Substitutions in a minibinder against a DUF1566 domain-containing protein

The target is a DUF1566 domain-containing protein from Hyphomicrobiales.

Target sequence: MRSSILSTLFLSFLLPVSAHAACITPDGAGFVLQGDEATSREHGLTWKRCAIGMEWDAGAQTCSGAARDLGLNEAIDYAGTKGGGWRVPTGQELETLILDTCEGPKIDSVAFPNIAATDFGDGALFWTSSEAMPDMFYFFDFTNGFFDMHSQGFHLSVLLVKDSARR

Starting binder sequence: MRIRKLPDVSPETQKRIVFGKLREWLEDKGIDPSKGLTEEQQKQSVEFIIQAYEFLFDVEVSEEDAQELLKEFLAQ

Modelled complex:
Amino acid sequence: MRSSILSTLFLSFLLPVSAHAACITPDGAGFVLQGDEATSREHGLTWKRCAIGMEWDAGAQTCSGAARDLGLNEAIDYAGTKGGGWRVPTGQELETLILDTCEGPKIDSVAFPNIAATDFGDGALFWTSSEAMPDMFYFFDFTNGFFDMHSQGFHLSVLLVKDSARR
Amino acid sequence: MRIRKLPDVSPETQKRIVFGKLREWLEDKGIDPSKGLTEEQQKQSVEFIIQAYEFLFDVEVSEEDAQELLKEFLAQ
């Protein structure tokens, strides 16, 4: 639904501000970073900083290796065997990671280093557990900045999430 | 939950995307559309086409148009 309120606010906010306003240079500020975990300051969620299959390199402060792309059910099973409350995020949970970056992937690359493809590759496609249609599940493309859907058997990357410890 | 739709693309490109999703959905259920669809599978595929256009592109497709699209899909 287009909002008439945008028209009534004098075109001043519609053109110069809304076109390029407030893109973000990643700085990790939305997170408390502790080793291989990123705890959101706003959303009560704690994330693994590396995709499944990658390894946290404490010396380099980055994720090394390559993501192990999984079918959705495989990712859910993997999270279950890991324990500790880790799970495949819902679409709503994964959406909290989306950052309107000035360049590069649409995620905070200080908090989540080296997990997304370049802007022009096949994309950095990440599962959610949220069903879009019967047997079709949402995923997010951090390279290109949109949600899409695939069937459960498609192999995509995963960032694990859990509820944050009580503060 | 806020969902960002796919970019605005031509109707022909929309159809190619929807057909790809339909093929993926059928194959994941173990259904080979080249061997024909049961009546129930045809009804489910018509519903799938309608929902996929709505989800991906915010486009309404009538049942009649979705039936024609299914015929075109099966002819490939």
């Amino acid at each position: 639904m287009r909002s008439s309120i945008l028209s009534t606010l004098f075109l001043s906010f519609l053109l110069p501000v809304s076109a390029h306003a407030a893109c973000i240079t990643p700085d990790g500020a939305g997170f408390v970073l502790q080793g291989d975990e990123a705890t959101s300051r706003e959303h009560g969620l704690t994330w693994k900083r590396c995709a499944i299959g990658m390894e946290w390199d404490a010396g380099a402060q980055t994720c090394s290796g390559a993501a192990r792309d999984l079918g959705l059910n495989e990712a859910i099973d993997y999270a279950g065997t890991k324990g500790g409350g880790w799970r495949v995020p819902t679409g709503q949970e994964l959406e909290t990671l989306i950052l309107d970056t000035c360049e590069g992937p649409k995620i905070d690359s200080v908090a989540f280093p080296n997990i997304a493809a370049t802007d022009f590759g096949d994309g950095a496609l990440f599962w959610t557990s949220s069903e879009a249609m019967p047997d079709m599940f949402y995923f997010f493309d951090f390279t290109n900045g949109f949600f899409d859907m695939h069937s459960q058997g498609f192999h995509l990357s995963v960032l694990l999430v859990k509820d944050s410890a009580r503060r | 939950m806020r969902i960002r739709k796919l970019p605005d693309v031509s109707p022909e490109t929309q159809k190619r995307i929807v057909f790809g999703k339909l093929r993926e959905w059928l194959e994941d259920k173990g259904i080979d559309p080249s061997k024909g669809l049961t009546e129930e599978q045809q009804k489910q595929s018509v519903e799938f086409i309608i929902q996929a256009y709505e989800f991906l592109f915010d486009v309404e497709v009538s049942e009649e148009d979705a039936q024609e699209l299914l015929k075109e899909f099966l002819a490939q």

Every structure here is computed, and all statements about binding are inferred from those models rather than measured.

1. Leu56→Tyr/Gln67→Lys has a large positive predicted effect. In binder helix 2, Leu56 packs only against target Met149, whereas tyrosine also reaches target Asp148, lying against it and forming a hydrogen bond. Position 67, in helix 3, makes no lasting target contact with either residue. The ring and hydroxyl of tyrosine are therefore the likelier cause, although the pair is not separated. This variant becomes the template.

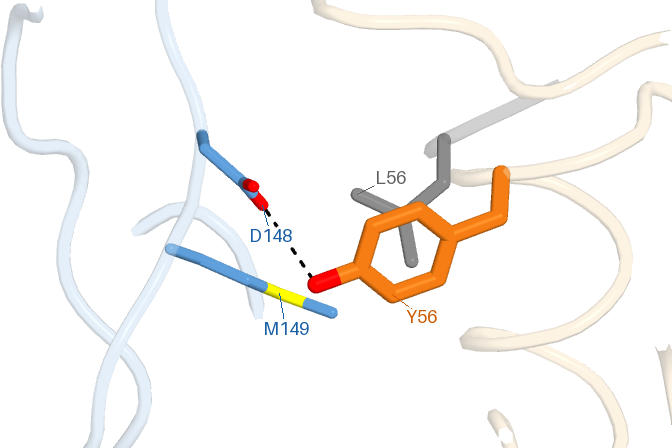
Leu56→Tyr beside target Asp148 and Met149, with the old side chain in gray, the new one in orange and target residues in blue. These views use one predicted model apiece and draw its polar contacts as dashes; only those that persist from model to model count as bonds in the text.

2. Phe55→Val leaves predicted binding about the same. This helix 2 position keeps target Met149 and exchanges target Tyr138 for Met133. A smaller hydrophobic side chain apparently finds enough alternative packing, and the template retains Phe55.

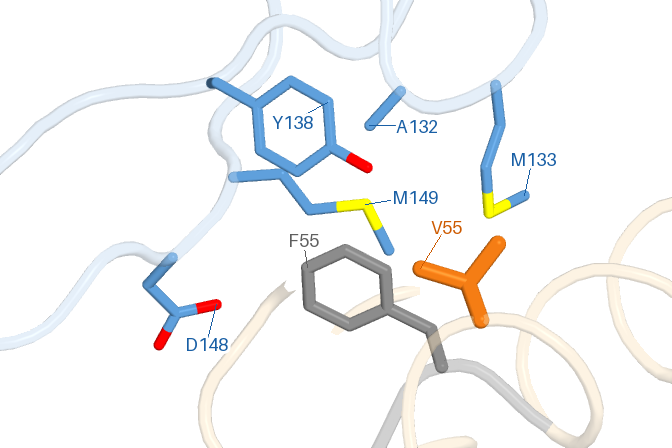
Phe55→Val with target Met133, Tyr138 and Met149.

3. For Arg4→Gln/Lys29→Arg, the predicted effect is negative. In the binder's N-terminal loop, Arg4 forms a salt bridge to target Asp148 and a backbone hydrogen bond to target Phe147; neutral glutamine only rests against target Phe146. In helix 1, Arg29 preserves the salt bridge to target Asp135, which points to position 4 as the more probable cause. Neither substitution is kept.

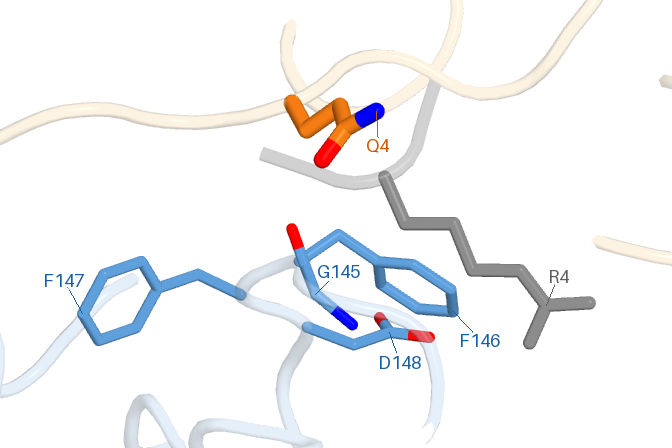
Arg4→Gln near target Phe146, Phe147 and Asp148.

4. Glu24→Ser/Phe55→Tyr is strongly negative in the prediction. No reliable binding arrangement emerges, so new contacts cannot be described. In the template, Glu24 of helix 1 hydrogen-bonds to target His150 and Ser151, while Phe55 lies against target Tyr138 and Met149. Serine may be too short for the former role, and a hydroxyl may be unwelcome in the latter. The template stands.

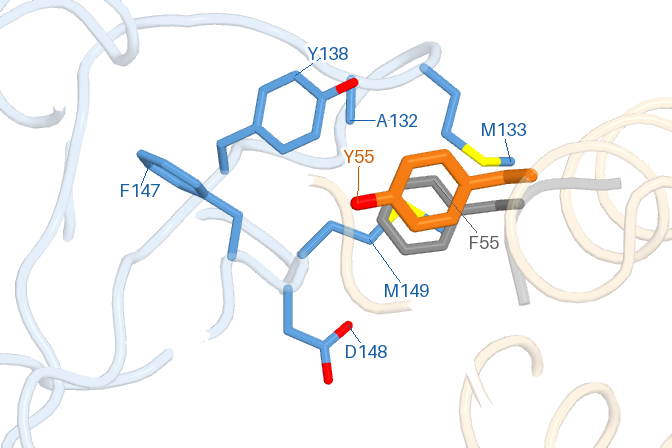
Phe55→Tyr with target Tyr138, Asp148 and Met149.

5. A large negative effect is predicted for Phe48→Ile/Phe55→Trp, both in helix 2. Phe48 spans target Met133 and Met136, but isoleucine reaches only Met133, and binder Trp25 also loses Met136. Trp55 adds contacts with target Ala132 and Asp148. Poorer coverage of the methionines or crowding by the larger ring could be responsible, and the pair is discarded.

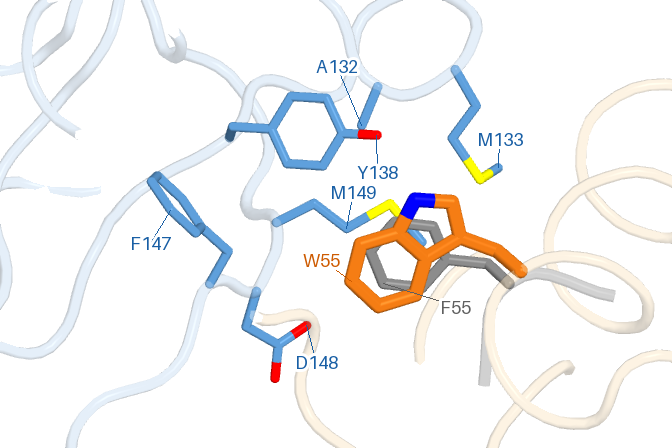
Phe55→Trp among target Ala132, Tyr138, Asp148 and Met149.

6. With Arg2→Thr/Asp28→Gln, the predicted effect is negative. Loop residue 2 still lies against target Phe146 and pairs with the backbone of target Phe147. Residue 28, in helix 1, still touches target Ser151 and hydrogen-bonds to the backbone of target Gly153. The contacts do not explain the decline, and the template is unchanged.

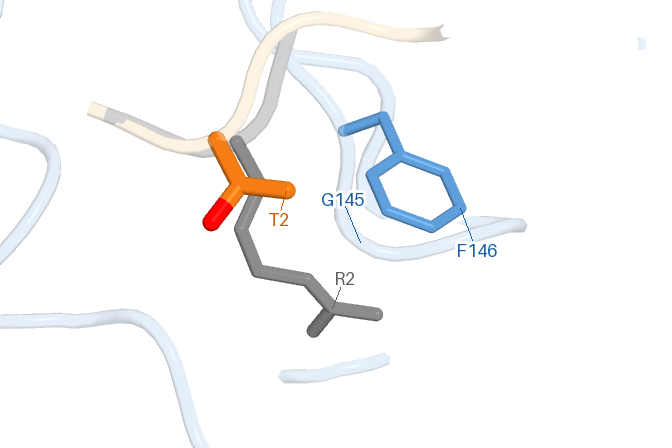
Arg2→Thr near target Gly145 and Phe146.

7. Gln14→Lys has a positive predicted effect. Neither side chain at this helix 1 position holds a contact with the target, although binder Arg4 gains packing against target Phe146. Any benefit is presumably indirect, perhaps through charge or helix stability. Lys14 joins the template.

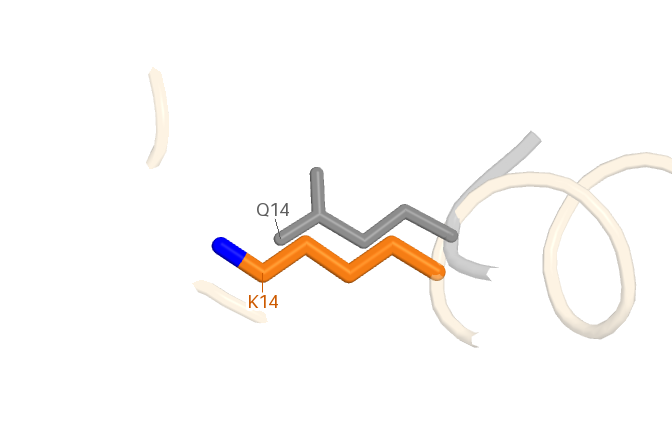
Gln14→Lys, with no target residue near enough to be drawn.

8. The predicted effect of Lys21→Phe/Phe48→Arg is strongly negative, and the complex cannot be modelled with confidence. In the template, Lys21 of helix 1 hydrogen-bonds to target His150 and the backbone of target Met149, which a phenyl ring cannot do. Arginine at 48 would bring a charge to the greasy surface of target Met133 and Met136. Either mismatch might suffice, and both substitutions are dropped.

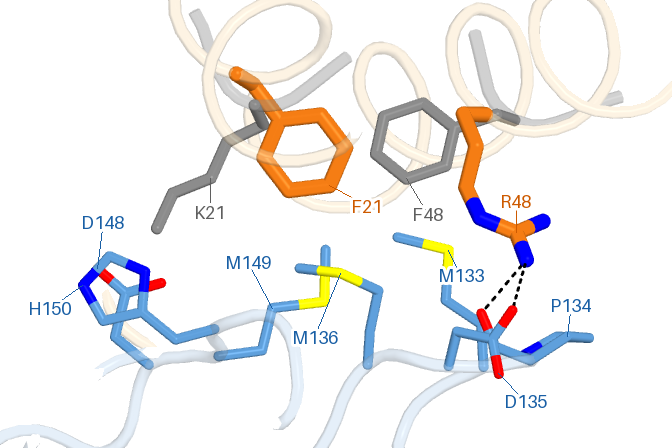
Lys21→Phe/Phe48→Arg with target Met133, Met136, Met149 and His150.

9. Met1→Phe/Gln51→Lys is essentially neutral in the prediction. At the binder's N-terminus, phenylalanine keeps the contacts with target Gly91, Tyr138 and Phe147 and adds target Gln92 and Glu95. In helix 2, Lys51 rests on target Met133 as glutamine does. The broader contact brings no evident net gain, and the template stays as it is.

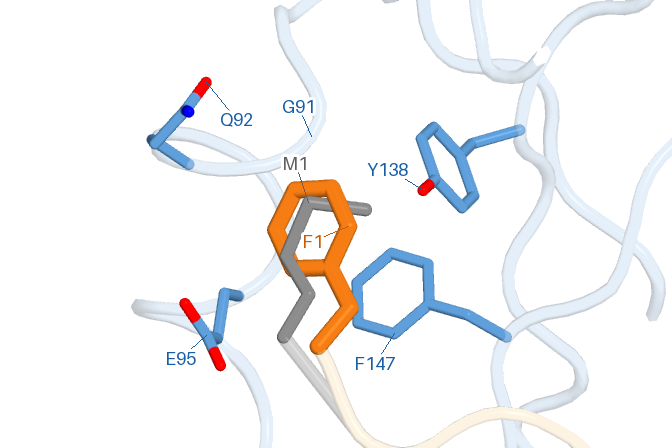
Met1→Phe with target Gly91, Gln92, Glu95, Tyr138 and Phe147.

10. Arg4→Phe/Phe48→Thr produces a large negative predicted effect. Phe4 maintains the packing and backbone hydrogen bond of arginine but cannot form its salt bridge to target Asp148. Thr48, like isoleucine earlier, keeps target Met133 and loses target Met136. Both losses plausibly contribute, even though binder Lys21 and Glu24 now touch Met136. The variant is set aside.

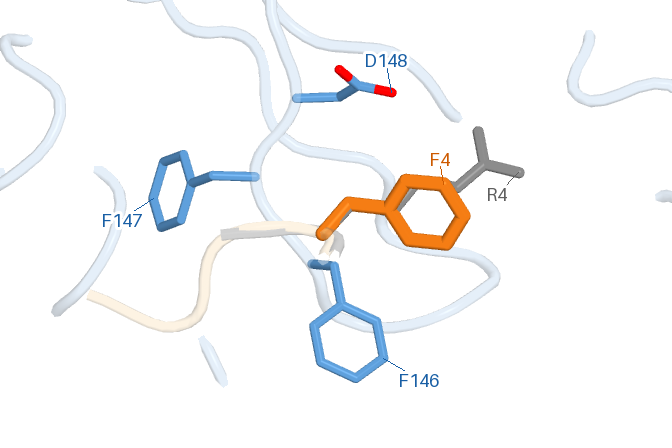
Arg4→Phe beside target Phe146, Phe147 and Asp148.

11. For Ile3→Val/Ser10→Pro, both in the N-terminal loop, the predicted effect is positive. Ile3 packs against target Tyr138, whereas valine only grazes target Tyr138, Phe146 and Phe147. Position 10 stays clear of the target. Proline might stiffen the loop ahead of helix 1, but the contacts offer no explanation. Both substitutions enter the template.

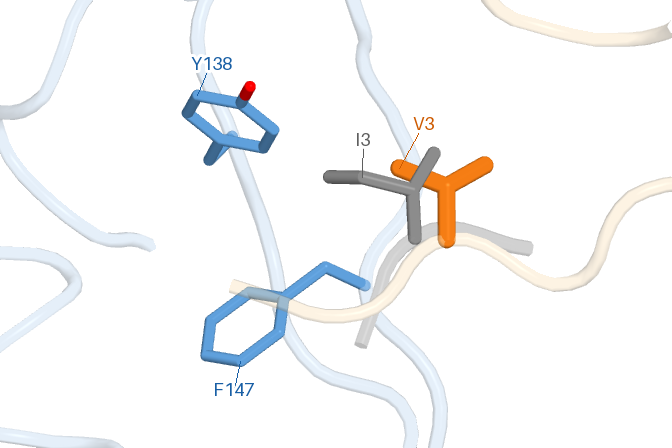
Ile3→Val near target Tyr138 and Phe147.

12. Glu24→Ala/Phe55→Tyr gives a strongly negative prediction. Alanine forfeits the side-chain hydrogen bonds to target His150 and Ser151, leaving a bond from its own backbone to Ser151. Binder Lys21 also loses its bond to His150. Tyr55 stays on target Tyr138 and Met149 but leaves target Asp148, and its hydroxyl finds no target partner. The two effects cannot be disentangled, and the template is retained.

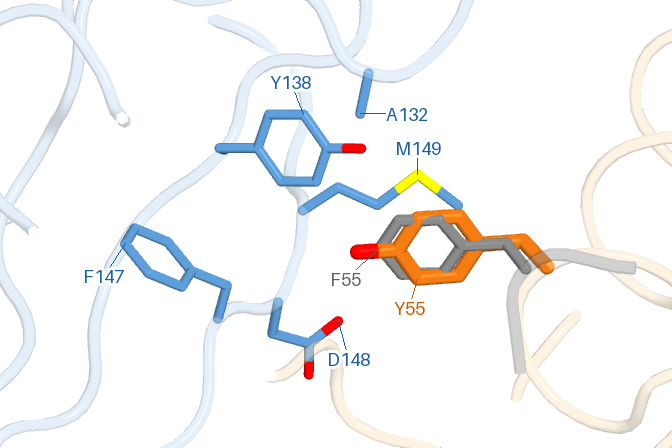
Phe55→Tyr near target Tyr138, Asp148 and Met149.

13. The predicted effect of Gln51→Arg/Phe55→Tyr is large and negative. Arg51 keeps target Met133 and adds target Pro134, while Tyr55 again leaves target Asp148 and binder Ala52 loses Met133. Because Glu24 is intact here and lysine appears tolerated at 51, suspicion falls on the tyrosine hydroxyl, though Tyr55 is not tested alone. Neither substitution is adopted.

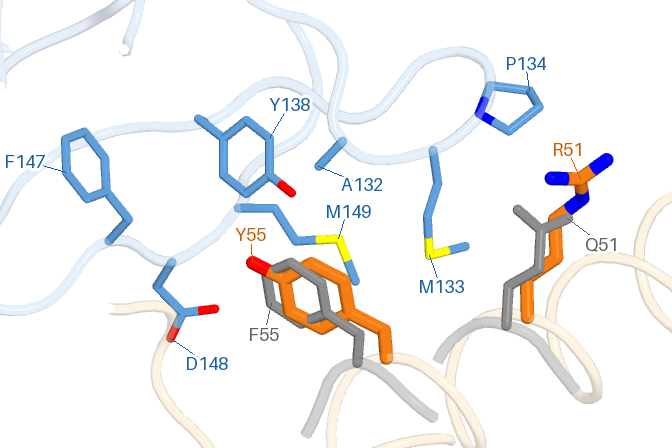
Gln51→Arg/Phe55→Tyr with target Met133, Pro134, Tyr138 and Met149.

14. Met1→Leu/Phe48→Trp makes little predicted difference. Leu1 reproduces the contacts with target Gly91, Tyr138 and Phe147. Trp48 covers both target Met133 and Met136, unlike isoleucine or threonine, which suggests that a broad aromatic face suits this site. The template keeps Met1 and Phe48.

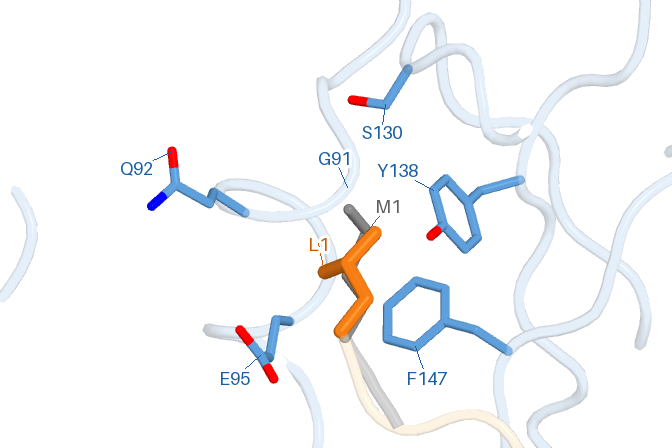
Met1→Leu with target Gly91, Tyr138 and Phe147.

15. Tyr56→Leu/Ala75→Lys has a strongly negative predicted effect. Leucine retains target Met149 but gives up the hydrogen bond and packing with target Asp148. The N-terminal loop also shifts, breaking the backbone bond between binder Arg2 and target Phe147. Position 75, in helix 3, has no lasting target contact either way. Together with variant 1, this supports Tyr56 as the important residue, and it remains in the template.

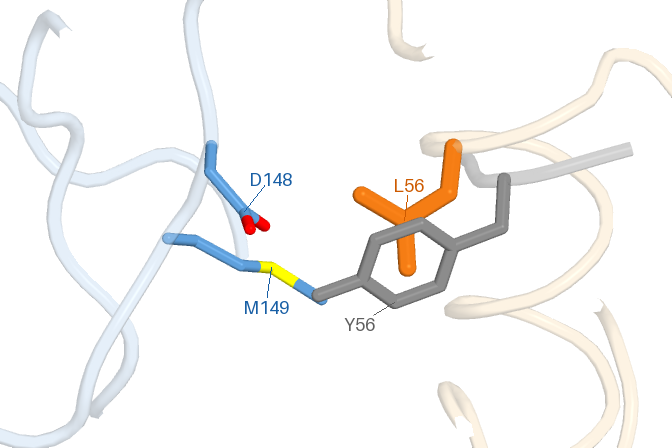
Tyr56→Leu beside target Asp148 and Met149.

16. For Glu24→Ile, the predicted effect is large and negative. Isoleucine still touches target His150 but forms no hydrogen bond to it or to target Ser151, and the bond from binder Lys21 to His150 disappears too. This single substitution isolates position 24 and suggests that nonpolar bulk cannot replace the carboxylate. Glu24 is kept.

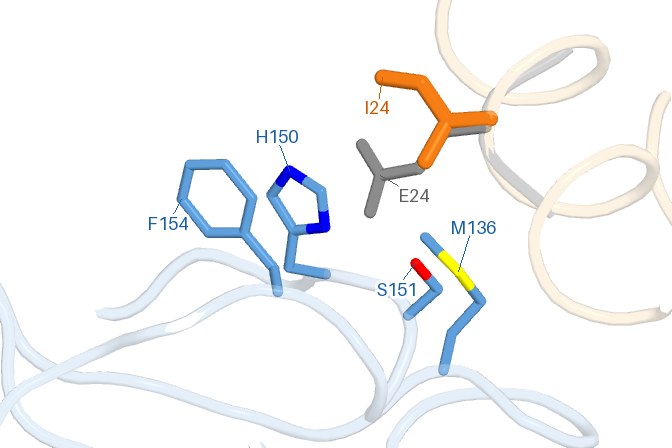
Glu24→Ile near target His150, Ser151 and Phe154.

17. A strongly negative effect is predicted for Phe55→Glu. Glutamate hydrogen-bonds to target Tyr138 and still touches target Met149, but the ring's packing against target Tyr138 and Asp148 is gone. Since valine is tolerated, the likely problem is a negative charge on a largely hydrophobic patch beside Asp148, more than loss of the ring. The template is unaltered.

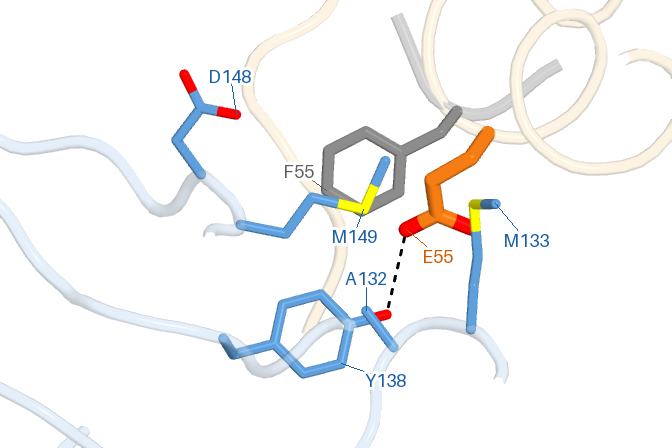
Phe55→Glu with target Tyr138, Asp148 and Met149.

18. With Glu24→Asp/Phe55→Leu, the predicted effect is strongly negative. Aspartate keeps the charge and touches target His150, yet the hydrogen bonds to target His150 and Ser151 vanish, as does the bond from binder Lys21 to His150. Leu55 contacts target Met133 and Met149, as the tolerated valine does. The shorter reach of aspartate is thus the likelier cause, and the variant is not taken up.

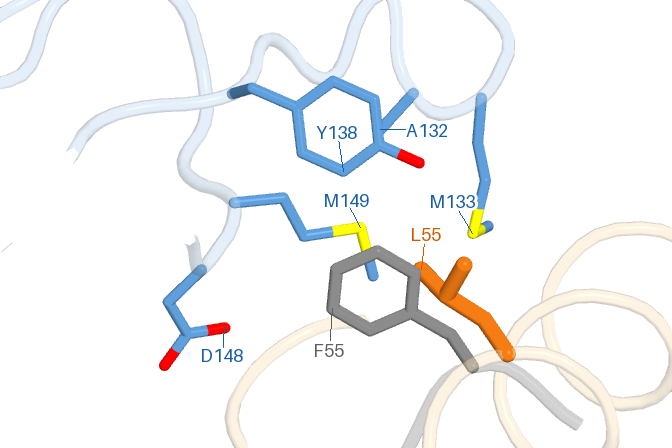
Phe55→Leu with target Met133, Tyr138 and Met149.

The best design overall is variant 11, which carries Ile3→Val/Ser10→Pro/Gln14→Lys/Leu56→Tyr/Gln67→Lys. Its predicted binding is far better than that of the starting binder, and its interface is modelled with confidence.

Final binder sequence: MRVRKLPDVPPETKKRIVFGKLREWLEDKGIDPSKGLTEEQQKQSVEFIIQAYEFYFDVEVSEEDAKELLKEFLAQ

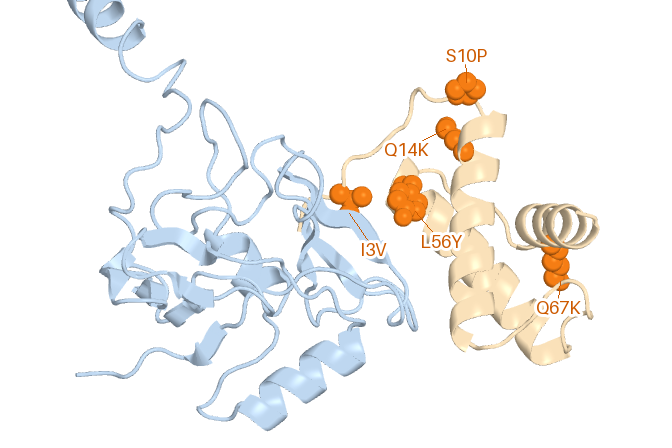
The final complex, with the target in pale blue, the binder in pale orange and the side chains that differ from the start as orange spheres.

The predictions favor a binder that combines precise polar contacts from helix 1 with hydrophobic packing from helix 2. In helix 1, position 24 calls for glutamate, long enough to hydrogen-bond to target His150 and Ser151; every variant with a shorter or nonpolar residue there fares much worse. Binder Lys21 shares this site, while Asp28 meets target Ser151 and Gly153 and Lys29 pairs with target Asp135, although none of these three is tested alone.

In helix 2, the models favor tyrosine at 56 against target Asp148 and Met149, and phenylalanine or tryptophan at 48 across target Met133 and Met136. Position 55 suits a nonpolar residue such as phenylalanine or valine. Glutamate there is disfavored. Tyrosine or tryptophan at 55, and small or charged residues at 48, are also best avoided, though that evidence comes only from paired substitutions.

In the N-terminal loop, position 1 accepts several hydrophobic side chains against target Tyr138 and Phe147, and the backbone of residue 2 pairs with Phe147. Arg4 appears worth keeping, although its salt bridge to target Asp148 is absent from the final model. Extra contacts alone do not ensure a predicted gain, and some gains accompany substitutions that make no direct contact with the target.